# Minibinder mutations against an HTH marR-type domain-containing protein

The target is an HTH marR-type domain-containing protein.

Target sequence: MPTDDDLRFDDGEATPQRLRGQLSRLLGLTAAQTHRVAGDALGAVGAHKDHFISLAALDEFGPLSQAKLSSHTRIYTSDLVAVLARLEQDGYVSRAPDPADKRRNVVTITDRGRTRLTELDGILAVVNERILAPLEQAERAQLFDLLRRIGGSAARA

Starting binder sequence: MSSEFAKIIIKLLEPFSKKQLSSLIKKLEYYIKKLEEEKKEDPDAADPLEVLEEMLKEVKKRLS

Predicted structure:
């Protein structure tokens, strides 16, 4: 199989000119590189981005059903099965029947989960600074604003 | 933590200016302080704290 080096980011002279203006391609190539950088760092401590995302949502919004967690995280419920199983195995979340409606389960972050989340926050602070290193602070703010505007518009298309 | 983790962190820090390193120290100190509070309530938080402290040492080493 071809290596990841065969799919390296290149939006310069090696890229056909008609493709250089295709935003969806540029965003896809960029996202692949940011995912690789974050994935390598998280993987070194036995974590995955979906673990971090799930813990963050549980910390902020409190106990959530799997369906509500999926809604907050934009992780498909089918993918959340494995994510939550791993987080529960490691003691970062617990699952129990909802006291208000015993026909459904809720997922709750544990104290160990909060310390794990804080650890991952620290690692990702280094990762995010590395990814954004070419940009000045004003450019970083502008980038986030532009991406939110484009992403919001596209979601309504 | 492992030598693999240290190698990843060192590589990530390679292009950083001194200004960026100083800013990152402040961010890491925030998370370390938060973990120190959490460790008082959960002794199992010692390993995460050691990870962030190792990262902070690497950042400070590169700044000096």
């Amino acid at each position: 199989m071809p290596t990841d080096d065969d799919l390296r980011f290149d939006d310069g002279e090696a890229t056909p000119q008609r493709l250089r203006g295709q935003l969806s391609r540029l965003l896809g190539l960029t996202a692949a590189q940011t995912h690789r950088v974050a994935g390598d760092a998280l993987g070194a401590v036995g974590a995955h981005k979906d673990h971090f995302i799930s813990l963050a949502a549980l910390d902020e919004f409190g106990p959530l059903s799997q369906a509500k967690l999926s809604s907050h995280t934009r992780i498909y419920t089918s993918d959340l099965v494995a994510v939550l199983a791993r987080l529960e195995q490691d003691g970062y979340v617990s699952r129990a029947p909802d006291p208000a409606d015993k026909r459904r389960n809720v997922v709750t972050i544990t104290d160990r989960g909060r310390t794990r989340l804080t650890e991952l926050d620290g690692i990702l602070a280094v990762v995010n600074e590395r990814i954004l290193a070419p940009l000045e602070q004003a450019e970083r703010a502008q980038l986030f604003d532009l991406l939110r505007r484009i992403g919001g518009s596209a979601a309504r298309a | 933590m492992s030598s693999e983790f240290a190698k990843i962190i060192i590589k990530l820090l390679e292009p950083f200016s001194k200004k960026q390193l100083s800013s990152l120290i402040k961010k890491l100190e925030y998370y370390i302080k938060k973990l120190e509070e959490e460790k008082k309530e959960d002794p199992d938080a010692a390993d995460p704290l050691e990870v962030l402290e190792e990262m902070l040492k690497e950042v400070k080493k590169r700044l000096s």

All structures and outcomes described here are computed predictions, and none has been checked by experiment.

## Trial 1: Phe16→Tyr and Tyr31→Asn

What do Phe16→Tyr and Tyr31→Asn do to the starting binder?

The modelled interaction gets much weaker. Originally, loop residue Phe16 rests against target Glu129 and Arg130, while Tyr31 in binder helix 2 covers target Thr118, Asp121 and Gly122. The variant cannot be placed reliably, and either mutation could be responsible. The starting design remains the parent sequence, the best design so far, on which each trial builds.

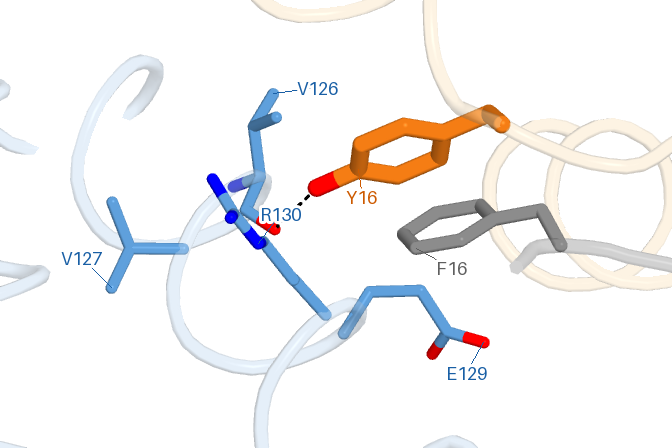
Phe16→Tyr, with the old side chain in gray, the new one in orange, and target Val126, Val127, Glu129 and Arg130 in blue. Each close-up shows one of several predicted models, with close polar atoms joined by dashes; the discussion ignores those that don't recur across predictions.

## Trial 2: Leu13→Glu and Leu35→Phe

How does the binder fare with Leu13→Glu in helix 1 and Leu35→Phe in helix 2?

It is expected to be a much weaker binder. In the parent sequence, Leu13 only grazes target Val126, whereas Leu35 sits against target Thr115 and Thr118. No dependable arrangement emerges for the variant, perhaps because of the new charge or the bulkier ring. Both mutations are dropped.

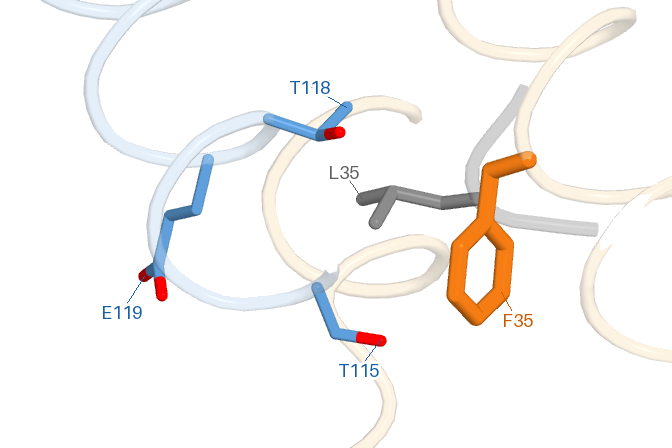
Leu35→Phe beside target Thr115, Thr118 and Glu119.

## Trial 3: Glu38→Asp

Does shortening an acidic side chain in helix 2, through Glu38→Asp, matter?

The modelled interaction stays about the same. Binder Glu38 lies against target Thr115, and the aspartate hydrogen-bonds to that same threonine. One contact seems to be worth about as much as the other, and the parent sequence keeps Glu38.

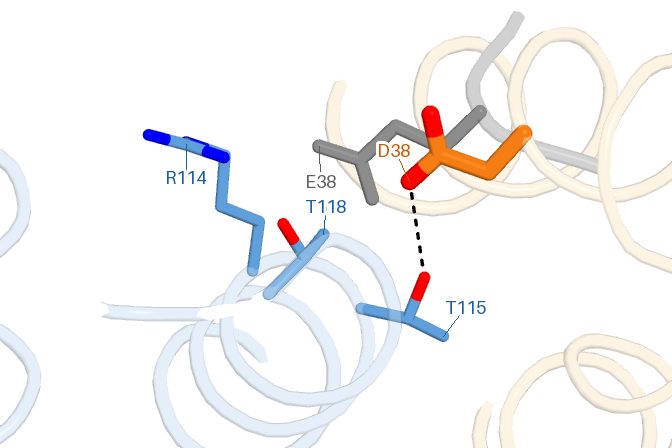
Glu38→Asp with target Arg114, Thr115 and Thr118.

## Trial 4: Leu52→Glu and Met55→His

What follows from Leu52→Glu and Met55→His, both in helix 3?

A much weaker binder is expected, so neither is kept. Binder Leu52 normally meets target Glu119 and Gly122, and binder Met55 lies on target Ile123 and Val126. The variant has no trustworthy placement. Polar groups probably suit this largely nonpolar patch poorly, and the new glutamate may also repel target Glu119.

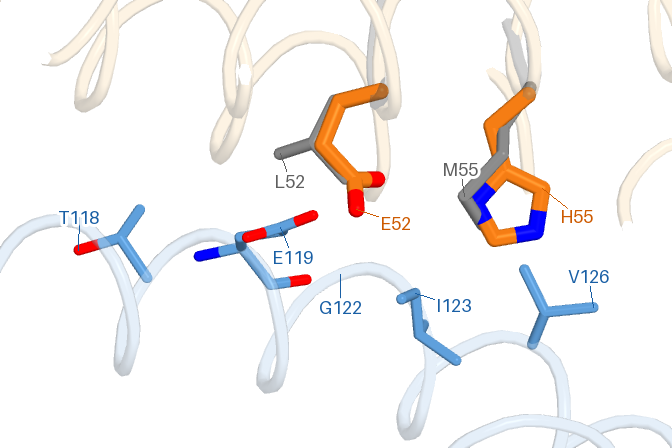
Leu52→Glu and Met55→His with target Glu119, Gly122, Ile123 and Val126.

## Trial 5: Val51→Asp

How does helix 3 respond to Val51→Asp?

The modelled interaction is essentially unchanged, and the parent sequence stands. Like the valine, the aspartate touches target Glu119, although it brings two negative charges together. Other contacts shift: binder Phe16 gains target Ala133, for example, while binder Leu28 loses target Gly122. The contacts do not show why the charge is tolerated.

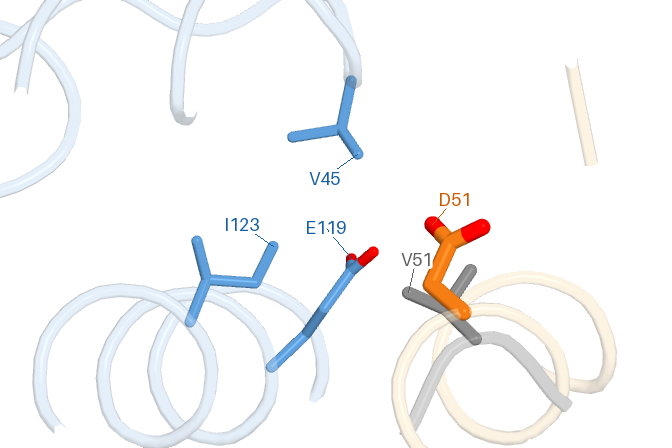
Val51→Asp near target Val45, Glu119 and Ile123.

## Trial 6: Leu12→Trp and Glu38→Tyr

What happens when Leu12→Trp and Glu38→Tyr add aromatic rings to helices 1 and 2?

The modelled interaction gets weaker, and the pair is set aside. Binder Leu12 contacts target Val126 and Arg130; tryptophan keeps Val126 but trades Arg130 for target Ala41 and Val127. Binder Tyr38 adds target Arg114 to the Thr115 contact. Meanwhile, binder Ile8, Leu24 and Leu28 lose packing, which suggests that accommodating one or both rings disturbs the fit elsewhere.

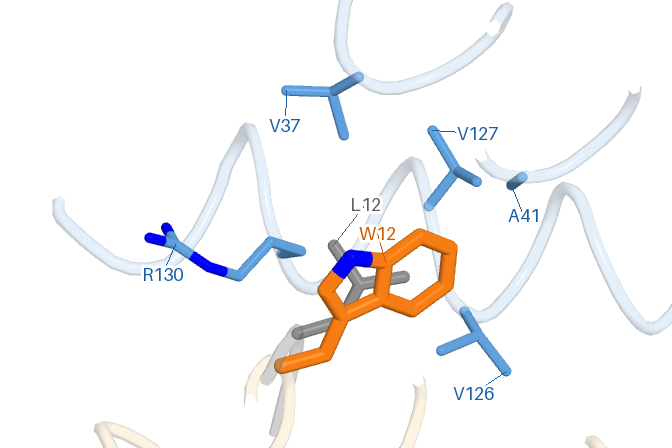
Leu12→Trp among target Val37, Ala41, Val126, Val127 and Arg130.

## Trial 7: Leu35→Tyr

What is the effect of Leu35→Tyr alone?

This variant is expected to be a much weaker binder and is discarded. The leucine fits against target Thr115 and Thr118, but with tyrosine no convincing complex is predicted. Because the mutation stands alone, it identifies binder position 35 as sensitive. A long, rigid ring plausibly needs more room than the threonines leave.

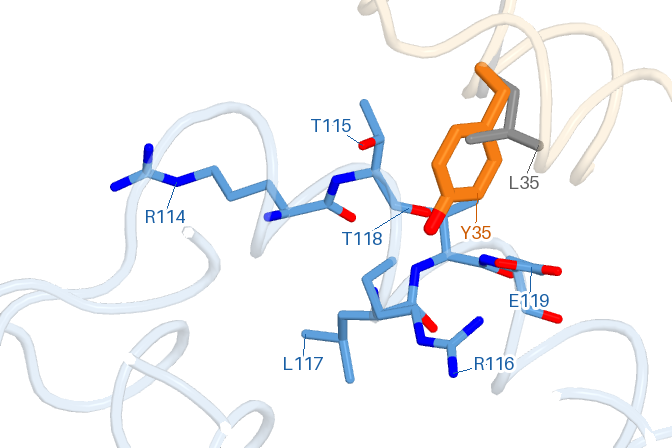
Leu35→Tyr laid onto the pose of the parent sequence, with target Arg114, Thr115, Thr118 and Glu119.

## Trial 8: Leu13→Ala and Val51→Ile

Where does the design end up when Leu13→Ala trims one side chain and Val51→Ile enlarges another?

Its modelled interaction gets weaker, so the parent sequence is retained. Binder Ala13 loses the leucine's light touch on target Val126, while binder Ile51 still meets target Glu119. Binder Phe5 also leaves target Ala44, and binder Gln20 reaches target Glu129. Looser packing along helix 1 may be the cost, though the mutations' effects cannot be separated.

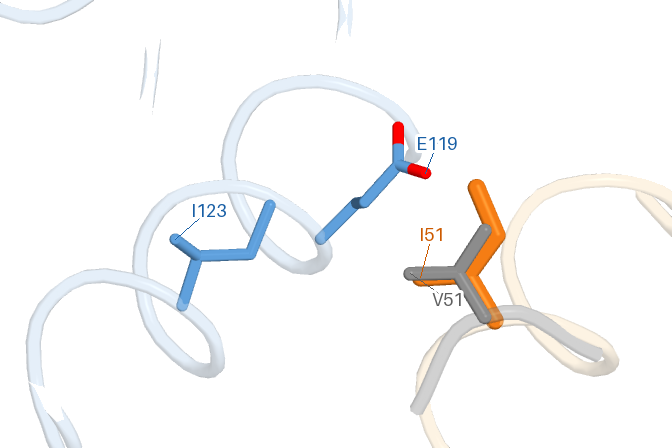
Val51→Ile beside target Glu119 and Ile123.

## Trial 9: Ile8→Ala and Glu38→Ser

What comes of shrinking two side chains with Ile8→Ala and Glu38→Ser?

The result is expected to be a weaker binder and is not carried forward. Ile8 in binder helix 1 lies on target Asp40 and Ala41, whereas alanine only brushes target Ala44. Binder Ser38 scarcely reaches target Thr115. Contacts elsewhere are both gained and lost, and the smaller side chains probably leave too much surface uncovered.

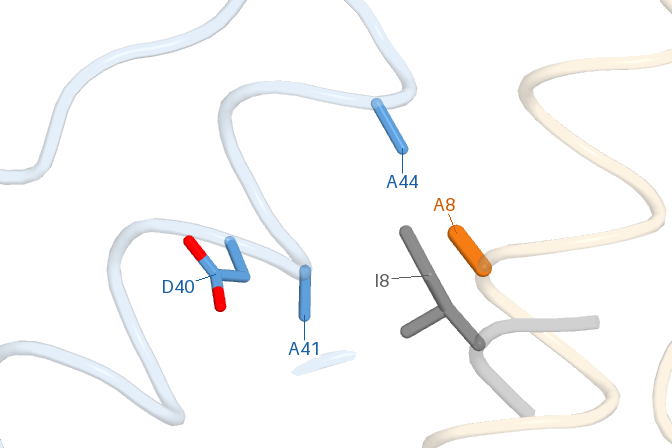
Ile8→Ala with target Asp40, Ala41 and Ala44.

## Trial 10: Gln20→Tyr and Tyr31→Asn

How do Gln20→Tyr and Tyr31→Asn act together in helix 2?

They make the modelled interaction much weaker, and both are dropped. Binder Gln20 only skims target Glu129, Ala133 and Arg140, while binder Tyr31 lies over target Thr118, Asp121 and Gly122. As in trial 1, which shares Tyr31→Asn, the variant's position is uncertain. This suggests, without isolating the cause, that the ring usefully fills space above the target glycine.

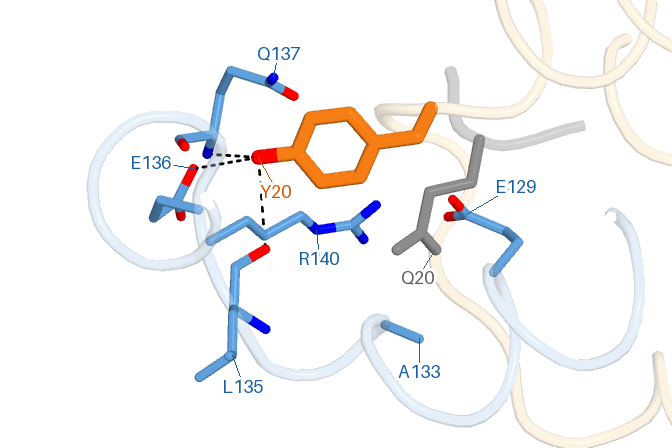
Gln20→Tyr near target Glu129, Ala133 and Arg140.

## Trial 11: Gln20→Asp and Glu38→Asn

Do the shorter polar side chains of Gln20→Asp and Glu38→Asn make a difference?

The variant is expected to bind about as well as the parent sequence, which stays in place. Binder Asp20 gives up the glutamine's faint contacts, and binder Asn38 keeps only a slight touch on target Thr115. With some reshuffling elsewhere, neither original side chain appears essential.

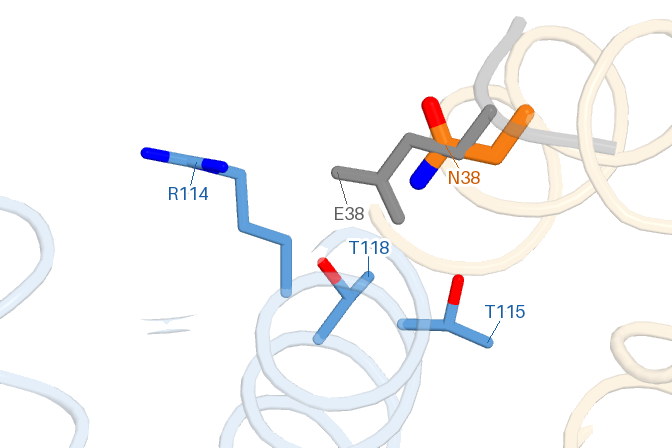
Glu38→Asn with target Arg114, Thr115 and Thr118.

## Trial 12: Leu28→Gly and Leu35→Ala

What if Leu28→Gly and Leu35→Ala replace two leucines in helix 2?

The modelled interaction becomes much weaker, so both leucines stay. Binder Leu28 ordinarily covers target Gly122, and binder Leu35 spans target Thr115 and Thr118. Without them, no reliable binding arrangement is found. The replacements probably cannot reach across the interface, and glycine may also destabilize the helix.

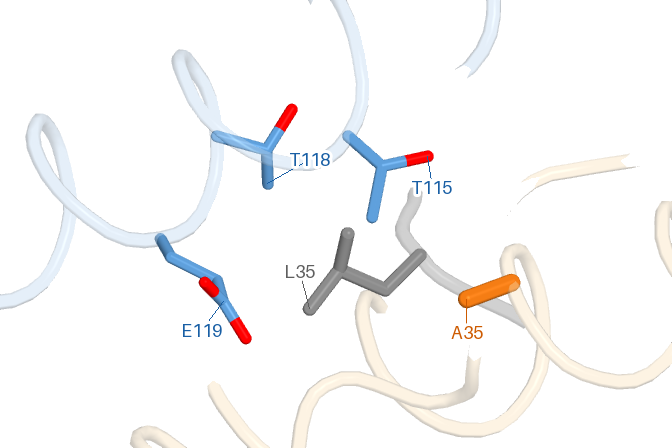
Leu35→Ala beside target Thr115, Thr118 and Glu119.

## Trial 13: Leu35→Phe and Glu38→Met

How do Leu35→Phe and Glu38→Met, about a helical turn apart, affect the design?

It is expected to be a much weaker binder, and neither mutation is adopted. Binder Phe35 keeps target Thr115 but loses Thr118, while binder Met38 touches target Arg114 in place of Thr115. Binder Asp42 also approaches the similarly charged target Asp111. Together with trials 2 and 7, this suggests that rings fit poorly at binder position 35.

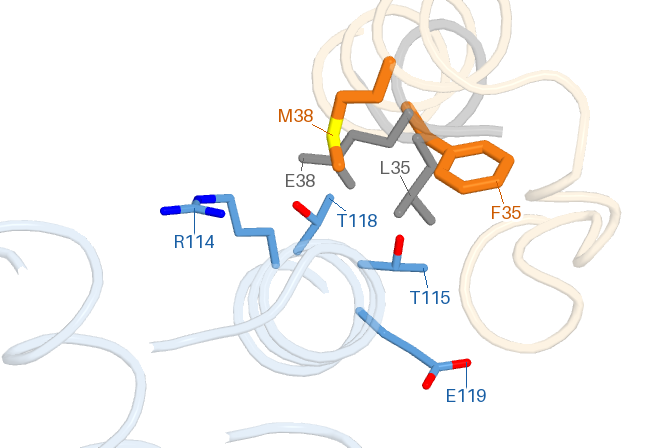
Leu35→Phe and Glu38→Met with target Arg114, Thr115, Thr118 and Glu119.

## Trial 14: Phe5→Tyr and Leu12→Asp

What results from Phe5→Tyr and Leu12→Asp in helix 1?

The modelled interaction gets much weaker, leaving the parent sequence as it is. Binder Phe5 contacts target Ala44, Val45 and Ile123, but tyrosine retains only Ala44. Binder Asp12 makes no lasting contact where leucine meets target Val126 and Arg130. A hydroxyl and especially a carboxylate are costly to bury against nonpolar surfaces, which may explain the loss.

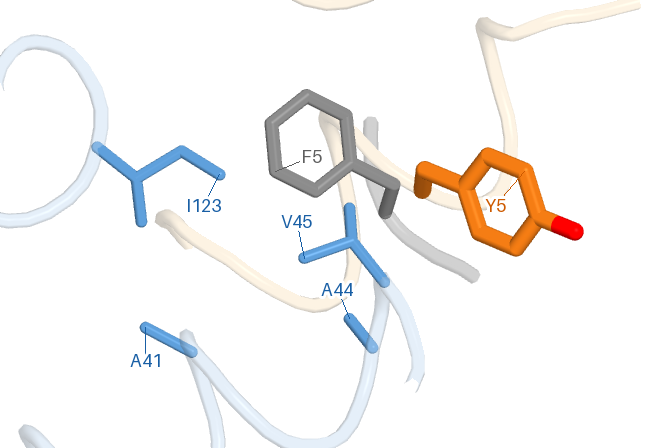
Phe5→Tyr among target Ala41, Ala44, Val45 and Ile123.

## Trial 15: Ser2→Asn and Pro15→Gly

What do the loop mutations Ser2→Asn and Pro15→Gly bring?

This design is expected to be a much stronger binder and becomes the parent sequence. Binder Asn2 brushes target Ala44, where serine has no steady contact, and binder Gly15 gives up the proline's packing against target Arg130. However, binder Leu12 and Glu14 now form backbone hydrogen bonds to that arginine, and Leu12 also reaches target Val127. Glycine's flexibility may let the backbone turn toward the arginine, although neither mutation is tried alone.

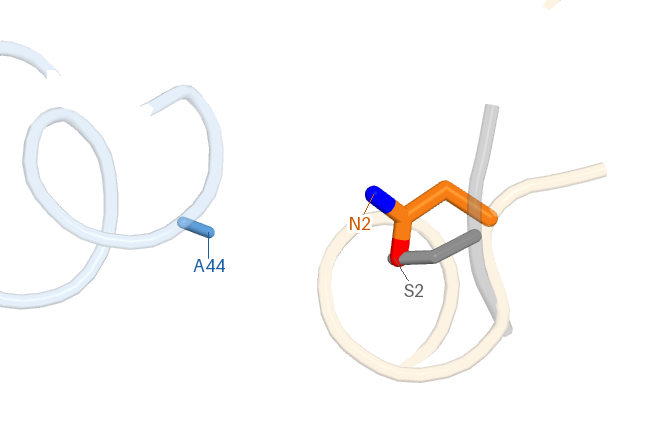
Ser2→Asn beside target Ala44.

## Trial 16: Glu4→Arg and Phe5→Leu

With Asn2 and Gly15 in the binder, what do Glu4→Arg and Phe5→Leu do in helix 1?

The modelled interaction gets stronger, and both join the parent sequence. Binder Arg4 rests on target Ala44, whereas the glutamate has no lasting contact. Binder Leu5 preserves the phenylalanine's contacts with target Ala44 and Ile123, and binder Ile9 and Leu13 now press against target Val126. The helix may settle more snugly, owing to either mutation or both.

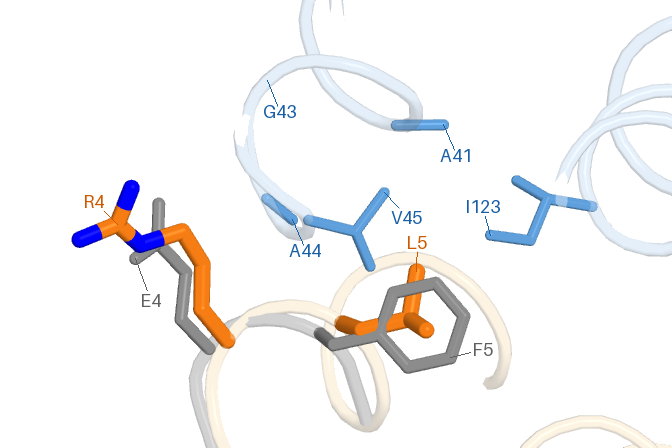
Glu4→Arg and Phe5→Leu with target Gly43, Ala44, Val45 and Ile123.

## Trial 17: Glu38→Phe

How does Glu38→Phe perform on its own?

A stronger binder is expected, so the mutation is carried forward. The glutamate contacts target Thr115, while the ring covers both Thr115 and target Arg114. This broader packing seems to outweigh the lost contact between binder Lys34 and target Thr118. Tyrosine reaches the same residues in trial 6, hinting that the setback there stems from Leu12→Trp, though the hydroxyl or the different parent sequence could also matter.

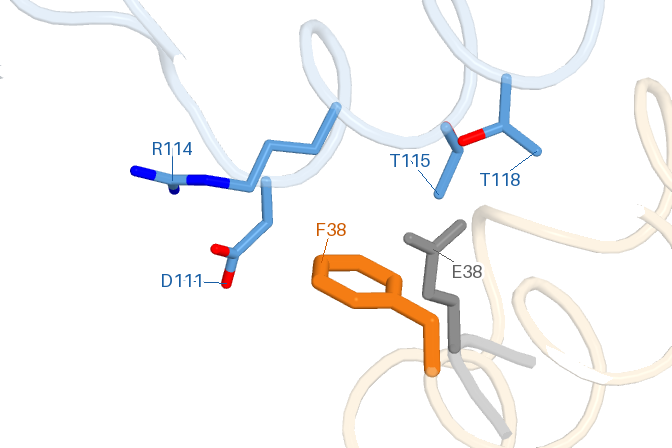
Glu38→Phe near target Asp111, Arg114, Thr115 and Thr118.

## Trial 18: Lys27→Ala

What does Lys27→Ala change in helix 2?

It makes the modelled interaction much weaker, so the lysine stays. Binder Lys27 lies against target Ala125 in the parent sequence, and alanine makes no steady contact. Farther away, binder Asn2 loses a hydrogen bond to the backbone of target Ala44, and binder Leu5 loses target Ala44 and Ile123. The long lysine side chain may help orient the whole binder.

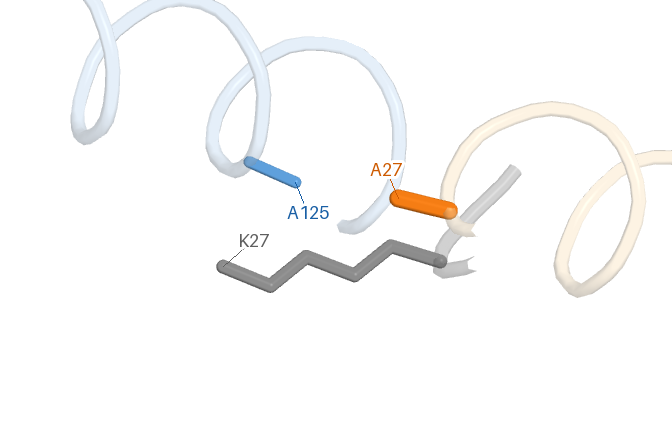
Lys27→Ala beside target Ala125.

## The best design and what this target wants

The best design comes from trial 17 and carries Ser2→Asn, Glu4→Arg, Phe5→Leu, Pro15→Gly and Glu38→Phe. It is expected to be a much stronger binder than the starting design, and its interface is predicted with confidence.

Final binder sequence: MNSRLAKIIIKLLEGFSKKQLSSLIKKLEYYIKKLEEFKKEDPDAADPLEVLEEMLKEVKKRLS

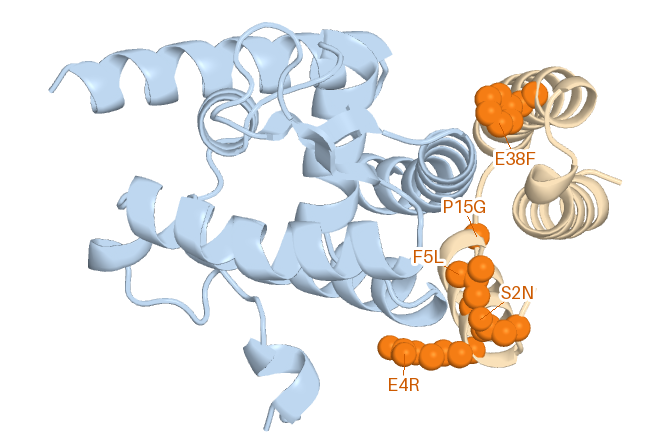
The whole final complex, with the target in pale blue, the binder in pale orange and the side chains that differ from the start as orange spheres.

The predictions favor a nonpolar binder face over target Gly122, Ile123, Ala125 and Val126. Binder Leu5, Ile9, Leu12, Leu13, Leu24, Leu28, Leu52 and Met55 supply it, along with the ring of Tyr31, while binder Ile8 extends it to target Asp40 and Ala41. Single mutations give the clearest preferences in the binder: leucine over tyrosine at 35, phenylalanine over glutamate at 38, and lysine over alanine at 27.

Paired mutations favor a flexible glycine at binder position 15, with the nearby backbone hydrogen-bonding to target Arg130. They also favor binder Asn2 and Arg4, which in the final model hydrogen-bond to the backbone of target Ala44 and Gly43, respectively.

The predictions disfavor rings at binder position 35. With less certainty, because the mutations come in pairs, they also argue against charged or polar replacements at binder positions 12, 13, 52 and 55, and against small side chains at 8, 13, 28, 31 and 35.